# Fitting a helical minibinder to a SnoaL-like protein

How does a binder cover a surface where oily side chains lie among amides and acids? Burying nonpolar groups is favorable, but polar groups stripped of water need new partners. This is the problem posed by our target, a SnoaL-like domain-containing protein from Flavobacteriales, at a site spanning helices, strands and loops.

Target sequence: MTNKEIILEIYQNDGLRNRDFLNEVLLPQFEMEWQSSSDLTILDKNQILNLADELKGNYATSNIDINYLIEEENKICIAYKHFATTIENTRDFQLIARFITIWEFENGKILKGYQISKPT

Starting minibinder, 79 residues: DVEREIAYINMVRARYEARAEKARKKGDKEIEAKVLLLEINFLSRVRRKVEEGNYDPEAREILLSFLEGILKEIEERLN

Folding the sequences together gives this model.
């Protein structure tokens, strides 16, 4: 898979909630720096895999609306909206957060993530 | 690393807490209670992983104490 195909699998084929897929495409030393509104968190590969499982259990539906996808060399920047329904209120389909995420690749696998999010 | 695991736990908790607060502000006590129960279930899964994992004894004690404190707080809010 190309770097772009991996990113599209993550966001358009529910790869963000797929532990086995993420385990295959993330390097063992992967880290994500994630800045939300007030919090900066650094997540390692195992924590991303655990988060995928949590997302799978917490959202009845999950849709990603891609605004921009830009590839430069070994980096892909994606800006998107995350829409979902929660399991506690399956009639409430809503915008959960807006994201801008930069993924850095090494030899066809993901080495780093840099993410800013704004929850609704 | 204990500090990274605590940071991860707090990041996931914050998502549940925001959903519970949204329900509370709308006066939806049933949805708020459902979200708090989901948060308890998350913390219970983490507790089981800590109990079953290969943490050294000091790290295990810190994580279990942290988790038990949070679980007690949330359970009191449900009552």
């Amino acid at each position: 898979m190309t770097n772009k195909e991996i990113i599209l699998e993550i966001y358009q084929n529910d790869g963000l909630r797929n532990r086995d897929f993420l385990n295959e495409v993330l390097l063992p030393q992967f880290e994500m720096e994630w800045q939300s509104s007030s919090d900066l968190t650094i997540l390692d590969k195992n924590q991303i895999l655990n988060l995928a499982d949590e997302l799978k259990g917490n959202y009845a539906t999950s849709n990603i609306d891609i605004n921009y996808l830009i590839e430069e060399e070994n980096k892909i920047c994606i800006a998107y909206k995350h829409f979902a329904t929660t399991i506690e209120n399956t009639r409430d389909f809503q915008l959960i957060a807006r994201f801008i995420t930069i993924w850095e690749f090494e030899n066809g696998k993901i080495l780093k993530g840099y993410q800013i999010s704004k929850p609704t | 690393d204990v500090e990274r695991e605590i940071a991860y736990i707090n990041m996931v908790r914050a998502r549940y807490e925001a959903r519970a607060e949204k329900a509370r502000k709308k006066g939806d006590k049933e949805i708020e209670a459902k979200v708090l129960l989901l948060e308890i279930n998350f913390l219970s899964r983490v507790r089981r992983k800590v109990e079953e994992g290969n943490y050294d004894p000091e790290a295990r004690e810190i994580l279990l104490s942290f988790l038990e404190g949070i679980l007690k707080e949330i359970e009191e809010r449900l009552n």

All structures and shifts in binding described here are computed, and none has been confirmed by measurement. Each variant is built from, and compared with, the best design so far, called the template. Changed positions always belong to the binder.

## 1. Positions 16, 31 and 45

We begin with Y to N at position 16, I to N at position 31 and R to H at position 45. In helix 1, Y16 lies against target N58 and hydrogen-bonds to it. In helix 2, I31 touches target E88, and R45 forms a salt bridge with target E54.

Computed against the template, the outcome is strongly negative for binding. No reliable bound structure emerges, and the three changes cannot be judged separately.

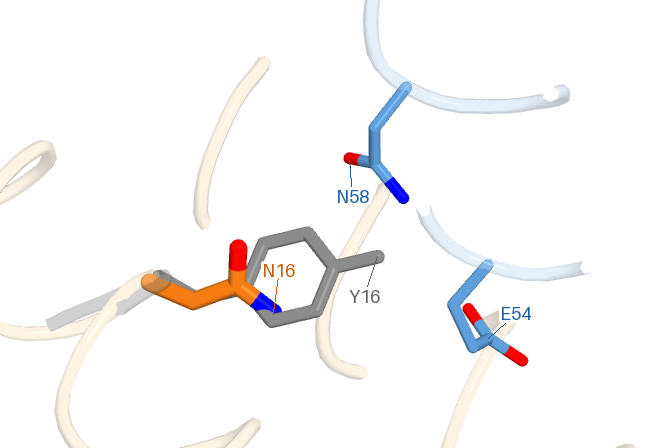
Y to N at position 16, overlaid on the template's pose, with the old side chain gray, the new one orange, and target E54 and N58 blue. In every panel, a dashed line is a polar contact in that particular model; the discussion ignores those that don't recur across predictions.

## 2. Positions 8, 42 and 45

The changes are Y to F at position 8, F to L at position 42 and R to Y at position 45. Y8, in helix 1, contacts target L43 and Q47 and hydrogen-bonds to the backbone of target L51. F42 and R45 both engage target E54 from helix 2.

This variant is predicted to bind far less tightly than the template. Its placement is uncertain, so the lost hydroxyl, ring and charge all remain suspects.

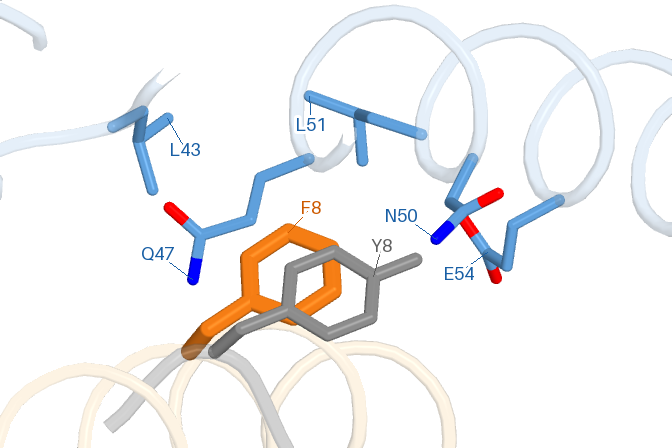
Y to F at position 8, with target L43, Q47, N50, L51 and E54.

## 3. Position 8

Y to H at position 8 alters only the residue lying against target L43 and Q47.

Modelled binding deteriorates sharply, and no dependable pose is found. Histidine is aromatic, but may be too small and polar to replace tyrosine here.

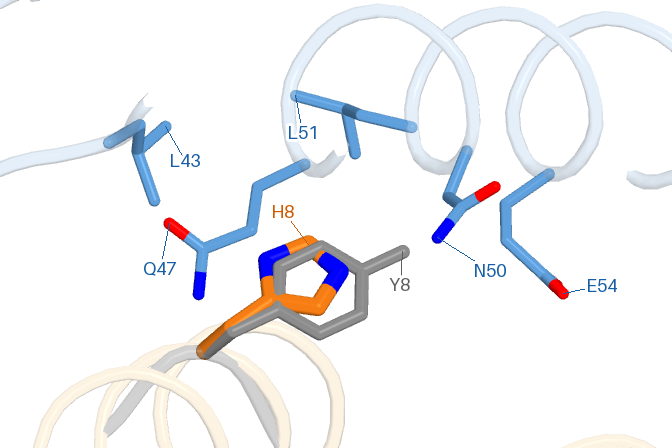
Y to H at position 8, overlaid on the template's pose beside target L43, Q47 and L51.

## 4. Position 16

Y to F at position 16 removes the hydroxyl from a residue that both touches and hydrogen-bonds to target N58.

We expect much stronger binding than the template's, and this variant replaces it. F16 still rests on target N58, while binder R19 gains contact with target Y59. The ring appears sufficient, and the hydroxyl may have cost more to desolvate than its hydrogen bond repaid.

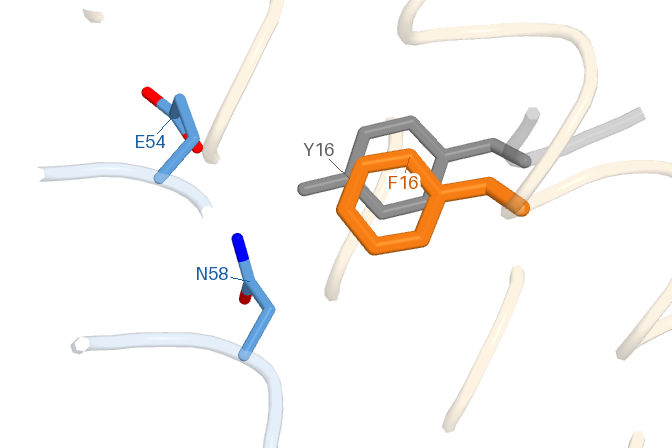
Y to F at position 16, with target E54 and N58.

## 5. Positions 19, 22 and 42

Next come R to Q at position 19, K to T at position 22 and F to R at position 42. From helix 1, R19 hydrogen-bonds to target Y59 and the N58 backbone, touches T86 and pairs with E88. Binder K22 pairs with target D92, and F42 touches target E54.

The computed effect on binding is strongly negative, with no trustworthy pose. Removing partners for two acids is a plausible cause, though the new arginine may contribute.

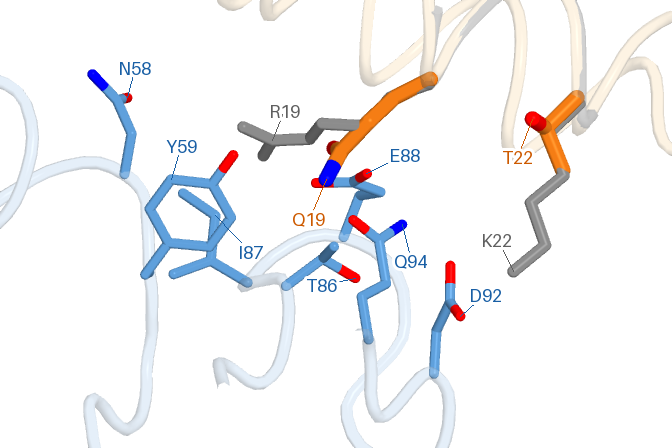
R to Q at position 19 and K to T at position 22, overlaid on the template's pose near target N58, Y59, E88 and D92.

## 6. Position 4

R to T at position 4 falls early in helix 1. R4 forms a salt bridge with target E31, touches I42 and makes a backbone hydrogen bond with Q47.

The variant is predicted to bind much less tightly. T4 only grazes target I42 and Q47, and binder Y8 loses its packing against target L51. Threonine seemingly lacks the reach and charge to secure this end of the helix.

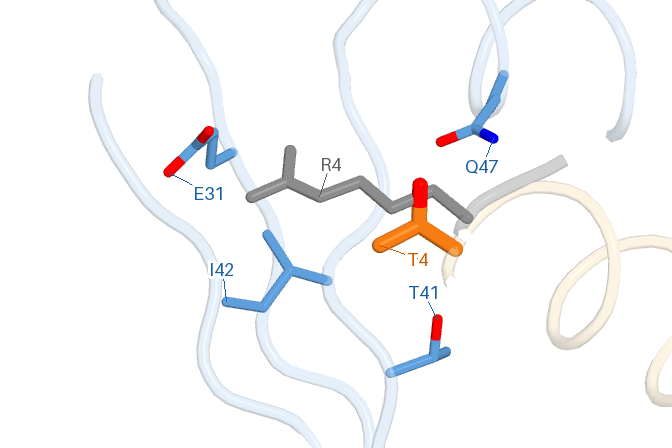
R to T at position 4, with target E31, T41, I42 and Q47.

## 7. Positions 11, 15 and 49

This variant combines M to Q at position 11, R to Y at position 15 and K to N at position 49. In helix 1, M11 contacts target W34, L43 and L51, while R15 only brushes the area around target Y59 and I96. K49, in helix 2, hydrogen-bonds to target N50 but sits near the target's positively charged R19.

Modelled binding holds about steady, and the template stays. Q11 touches target W34 and hydrogen-bonds to T41, Y15 meets target L55, Y59 and I96, and N49 has no lasting contact. Better packing at position 15 may offset losses at the other two.

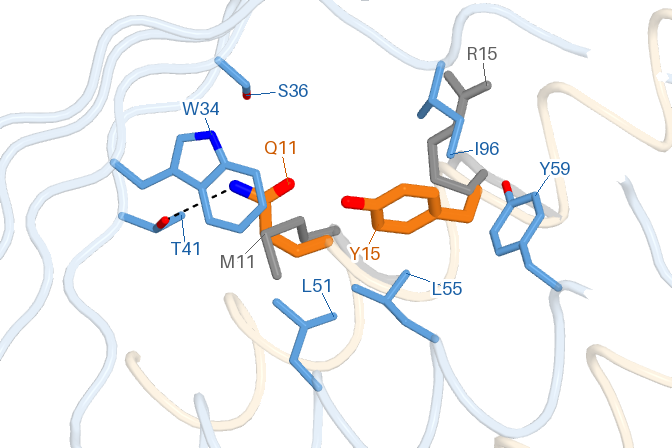
R to Y at position 15 and M to Q at position 11, with target W34, T41, L55, Y59 and I96.

## 8. Positions 11, 15 and 22

Now consider M to L at position 11, R to M at position 15 and K to Y at position 22. M11 occupies the patch around target W34, R15 makes only glancing contacts, and K22 pairs with target D92.

Stronger binding is expected, and this becomes the template. L11 contacts target W34 and L43, and M15 lies against target L55 and Y59. Y22 hydrogen-bonds to target D92 and rests on it and Q94, while binder K26 takes over the salt bridge. Methionine probably suits its nonpolar neighbors better than arginine does, but the credit belongs to the set.

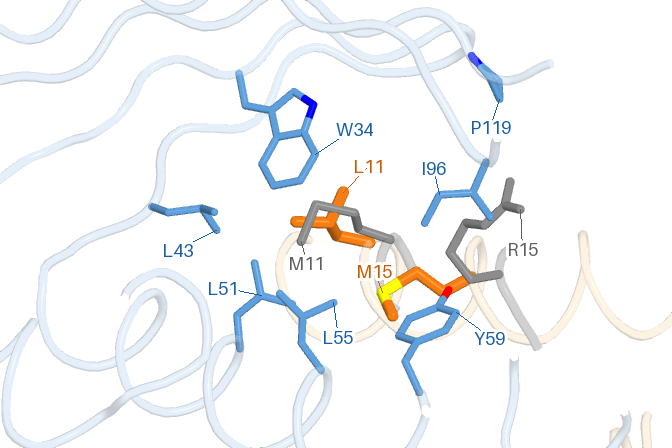
R to M at position 15 and M to L at position 11, with target W34, L43, L51, L55 and Y59.

## 9. Positions 16, 19 and 22

The changes are F to I at position 16, R to V at position 19 and Y to R at position 22. F16 touches target N58, R19 engages target N58, T86 and E88, and Y22 covers target D92 and Q94.

Computed against the template, the result is strongly negative for binding. Without a reliable pose, contacts cannot explain it, although two rings and the charge at position 19 disappear together.

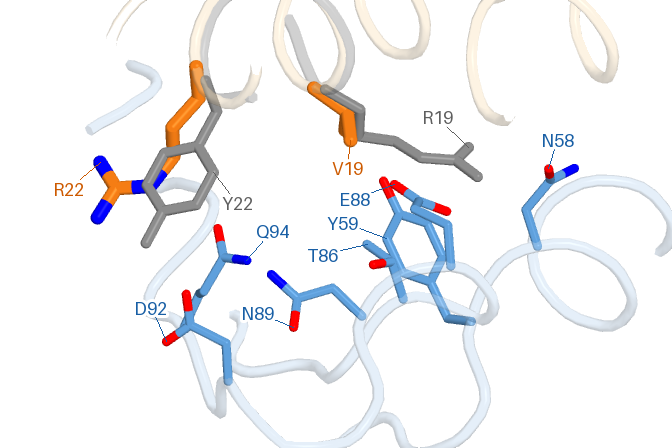
R to V at position 19 and Y to R at position 22, overlaid on the template's pose near target N58, E88, D92 and Q94.

## 10. Position 8

Y to D at position 8 replaces a residue that now spans target L43, Q47, N50 and L51 and hydrogen-bonds to the L51 backbone.

This variant is predicted to bind far less tightly. D8 reaches only target Q47, forming a hydrogen bond, and binder R4 trades its bonds with target E31 and Q47 for a salt bridge with D44. A short, charged side chain seems a poor cover for the two leucines.

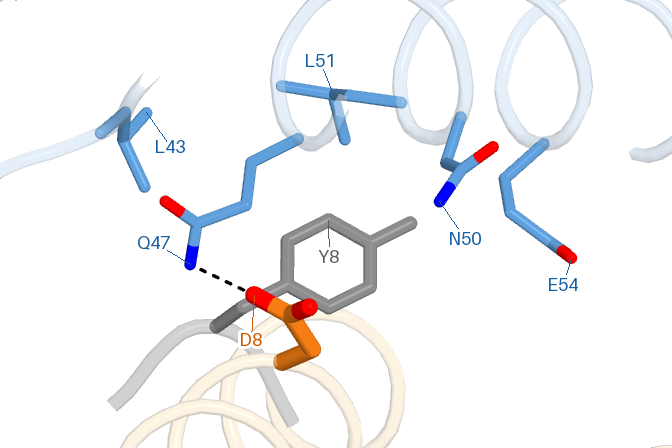
Y to D at position 8, with target L43, Q47, N50 and L51.

## 11. Positions 8, 34 and 38

Y to I at position 8 accompanies K to D at position 34 and L to D at position 38. Y8 covers the patch around target L43 and L51. In helix 2, K34 touches target E88 and L38 touches target I87.

Modelled binding deteriorates greatly, leaving the pose unresolved. The new acids could repel target E88, but losing Y8 might be enough by itself.

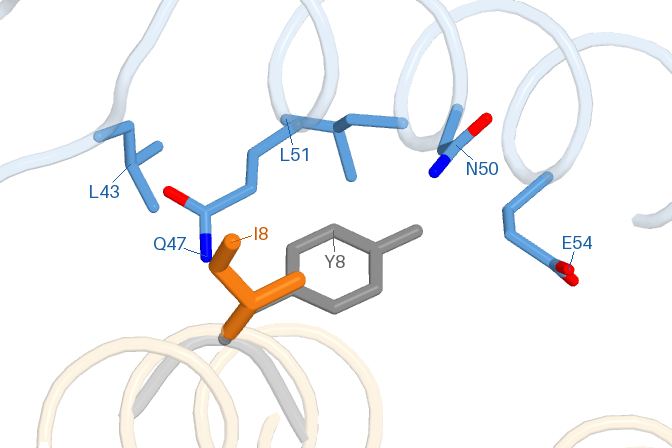
Y to I at position 8, overlaid on the template's pose beside target L43, Q47, N50 and L51.

## 12. Position 8

Y to T at position 8 puts a different uncharged, hydroxyl-bearing residue where tyrosine contacts target L43, Q47, N50 and L51.

We expect much weaker binding. T8 touches and hydrogen-bonds to target Q47 alone, and binder R4 loses its backbone bond to that residue. Since neutral threonine also fares badly, lost bulk is a likelier common cause than charge.

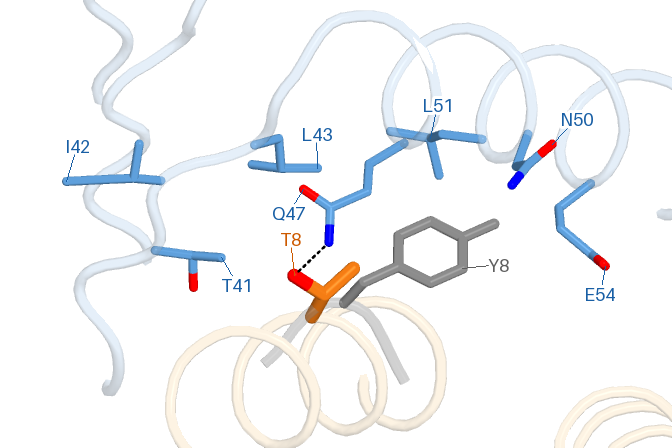
Y to T at position 8, with target I42, L43, Q47, N50 and L51.

## 13. Positions 7, 46 and 75

Each helix receives a change: A to G at position 7, V to Q at position 46 and E to R at position 75. A7 just grazes target T41, and the other two have no persistent target contact.

The computed outcome is positive for binding, and all three changes enter the template. The contacts do not explain why, since the new residues add none. Binder Y8 even loses its hydrogen bond to the target L51 backbone, suggesting that this bond is dispensable.

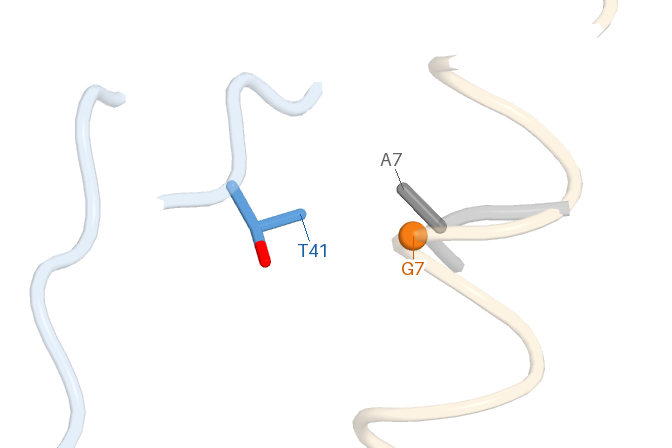
A to G at position 7, with target T41.

## 14. Position 19

R to F at position 19 exchanges a charge for a ring. R19 hydrogen-bonds to target N58, lies against N58, Y59 and T86, and pairs with E88.

The variant is predicted to bind much less tightly. F19 contacts target Y59, T86 and I96 but cannot make arginine's polar bonds. Binder Y22 loses its hydrogen bond to target D92, and binder V35 and L38 lose contact with target E88 and I87. Arginine may help hold that whole loop against the binder.

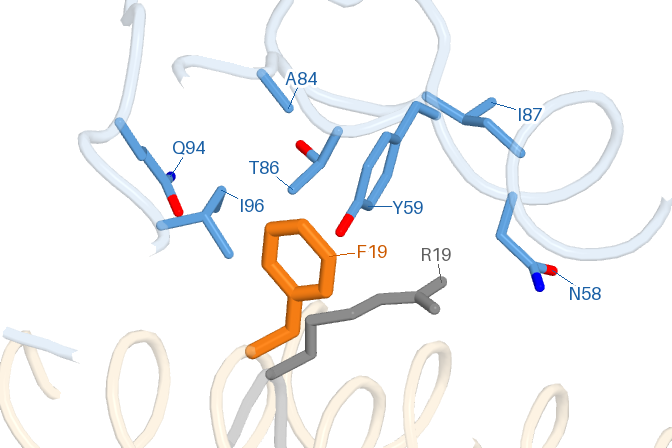
R to F at position 19, with target N58, Y59, T86, I87 and I96.

## 15. Position 35

V to N at position 35 alters a helix 2 residue resting against target E88.

Modelled binding deteriorates. N35 hydrogen-bonds to target E88, but binder M15 loses target L55, and binder R19 shifts to the backbone of target N58. The added hydrogen bond apparently fails to repay the disturbed packing.

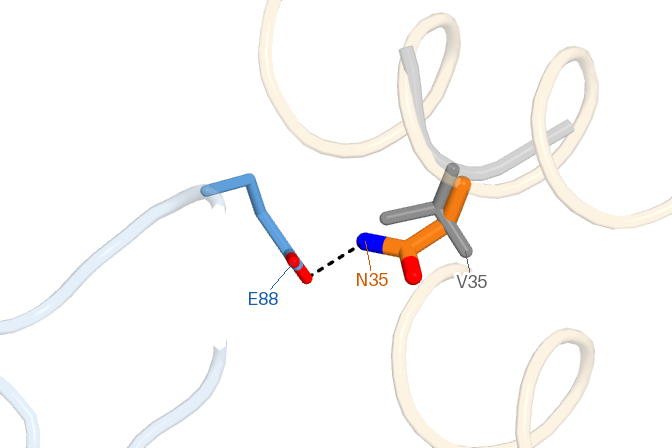
V to N at position 35, with target E88.

## 16. Position 34

K to R at position 34 keeps the positive charge on a side chain touching target E88.

Binding is expected to be on par with the template, which is retained. R34 makes the same contact, so either long, basic residue seems to serve.

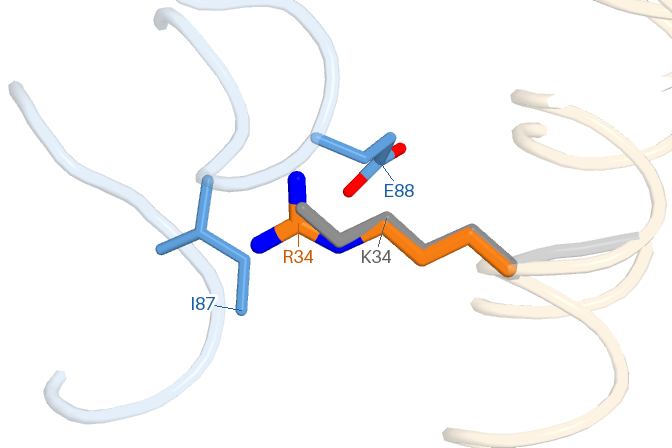
K to R at position 34, with target I87 and E88.

## 17. Position 26

K to Y at position 26 replaces the helix 1 lysine that pairs with target D92.

The computed outcome is essentially flat for binding, and the template stays. Y26 makes no sustained contact, so this salt bridge probably adds little, perhaps because binder Y22 already engages the same acid.

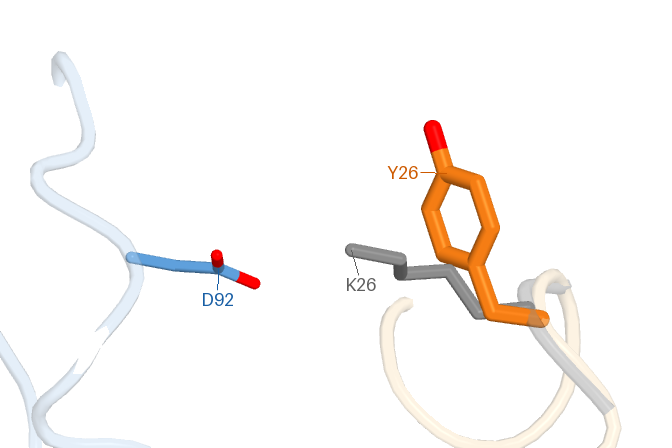
K to Y at position 26, with target D92.

## 18. Positions 7, 16 and 41

Here we have G to A at position 7, F to P at position 16 and N to K at position 41. G7 brushes target T41, F16 rests on target N58, and N41 in helix 2 has no regular target partner.

This variant is predicted to bind less tightly and is set aside. P16 scarcely reaches target N58, and binder Y22 and K26 lose their bonds to target D92. Proline may distort helix 1, although its effect is not isolated.

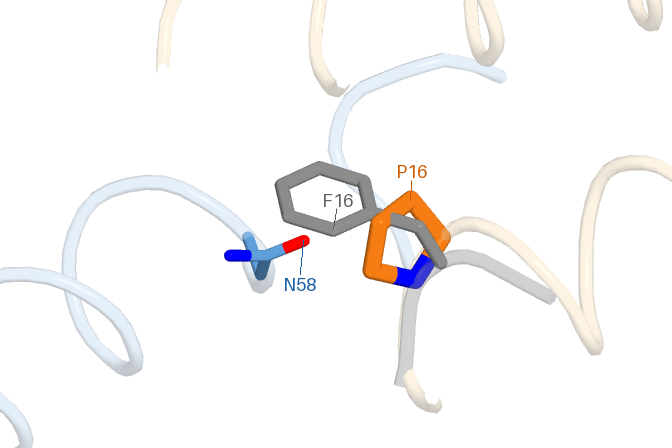
F to P at position 16, with target N58.

## What the target wants from a binder

The best design is variant 13, which also carries the changes from variants 4 and 8. Its interface is modelled with confidence, and its predicted binding is far better than the starting design's.

Final sequence: DVEREIGYINLVRAMFEARAEYARKKGDKEIEAKVLLLEINFLSRQRRKVEEGNYDPEAREILLSFLEGILKEIRERLN

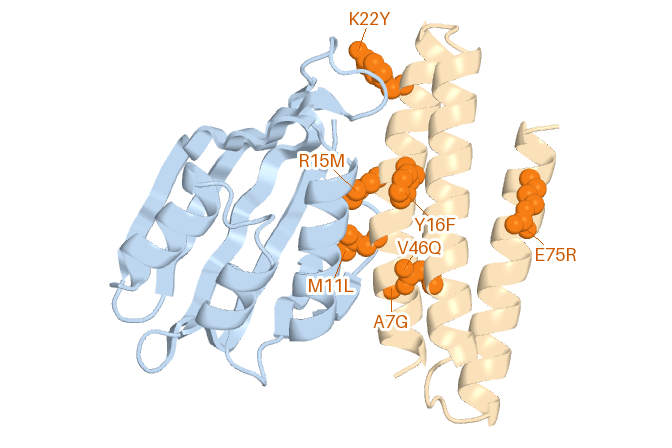
The final complex, with the target pale blue, the binder pale orange and side chains that differ from the start as orange spheres.

The predictions favor an interface carried mainly by helix 1. Single changes give the clearest evidence: arginine at position 4 for target E31, tyrosine at 8 over target L43 and L51, phenylalanine at 16 against target N58, and arginine at 19 linking target N58 and E88. Nonpolar L11 and M15, with Y22 beside target D92, are supported only as a group, as are G7, Q46 and R75.

On helix 2, the predictions prefer nonpolar valine to asparagine at position 35. Binder I31 and L38 remain against the target loop around E88, and binder F42 and R45 against target E54, though none is tested alone. Position 34 accepts arginine, and position 26 on helix 1 accepts tyrosine.

The predictions argue against smaller polar residues at position 8, against giving up the arginine at 4 or 19, and more tentatively against proline within helix 1 or acids facing target E88. At positions 8, 16 and 35, they favor a side chain that packs well over one that offers an alternative hydrogen bond.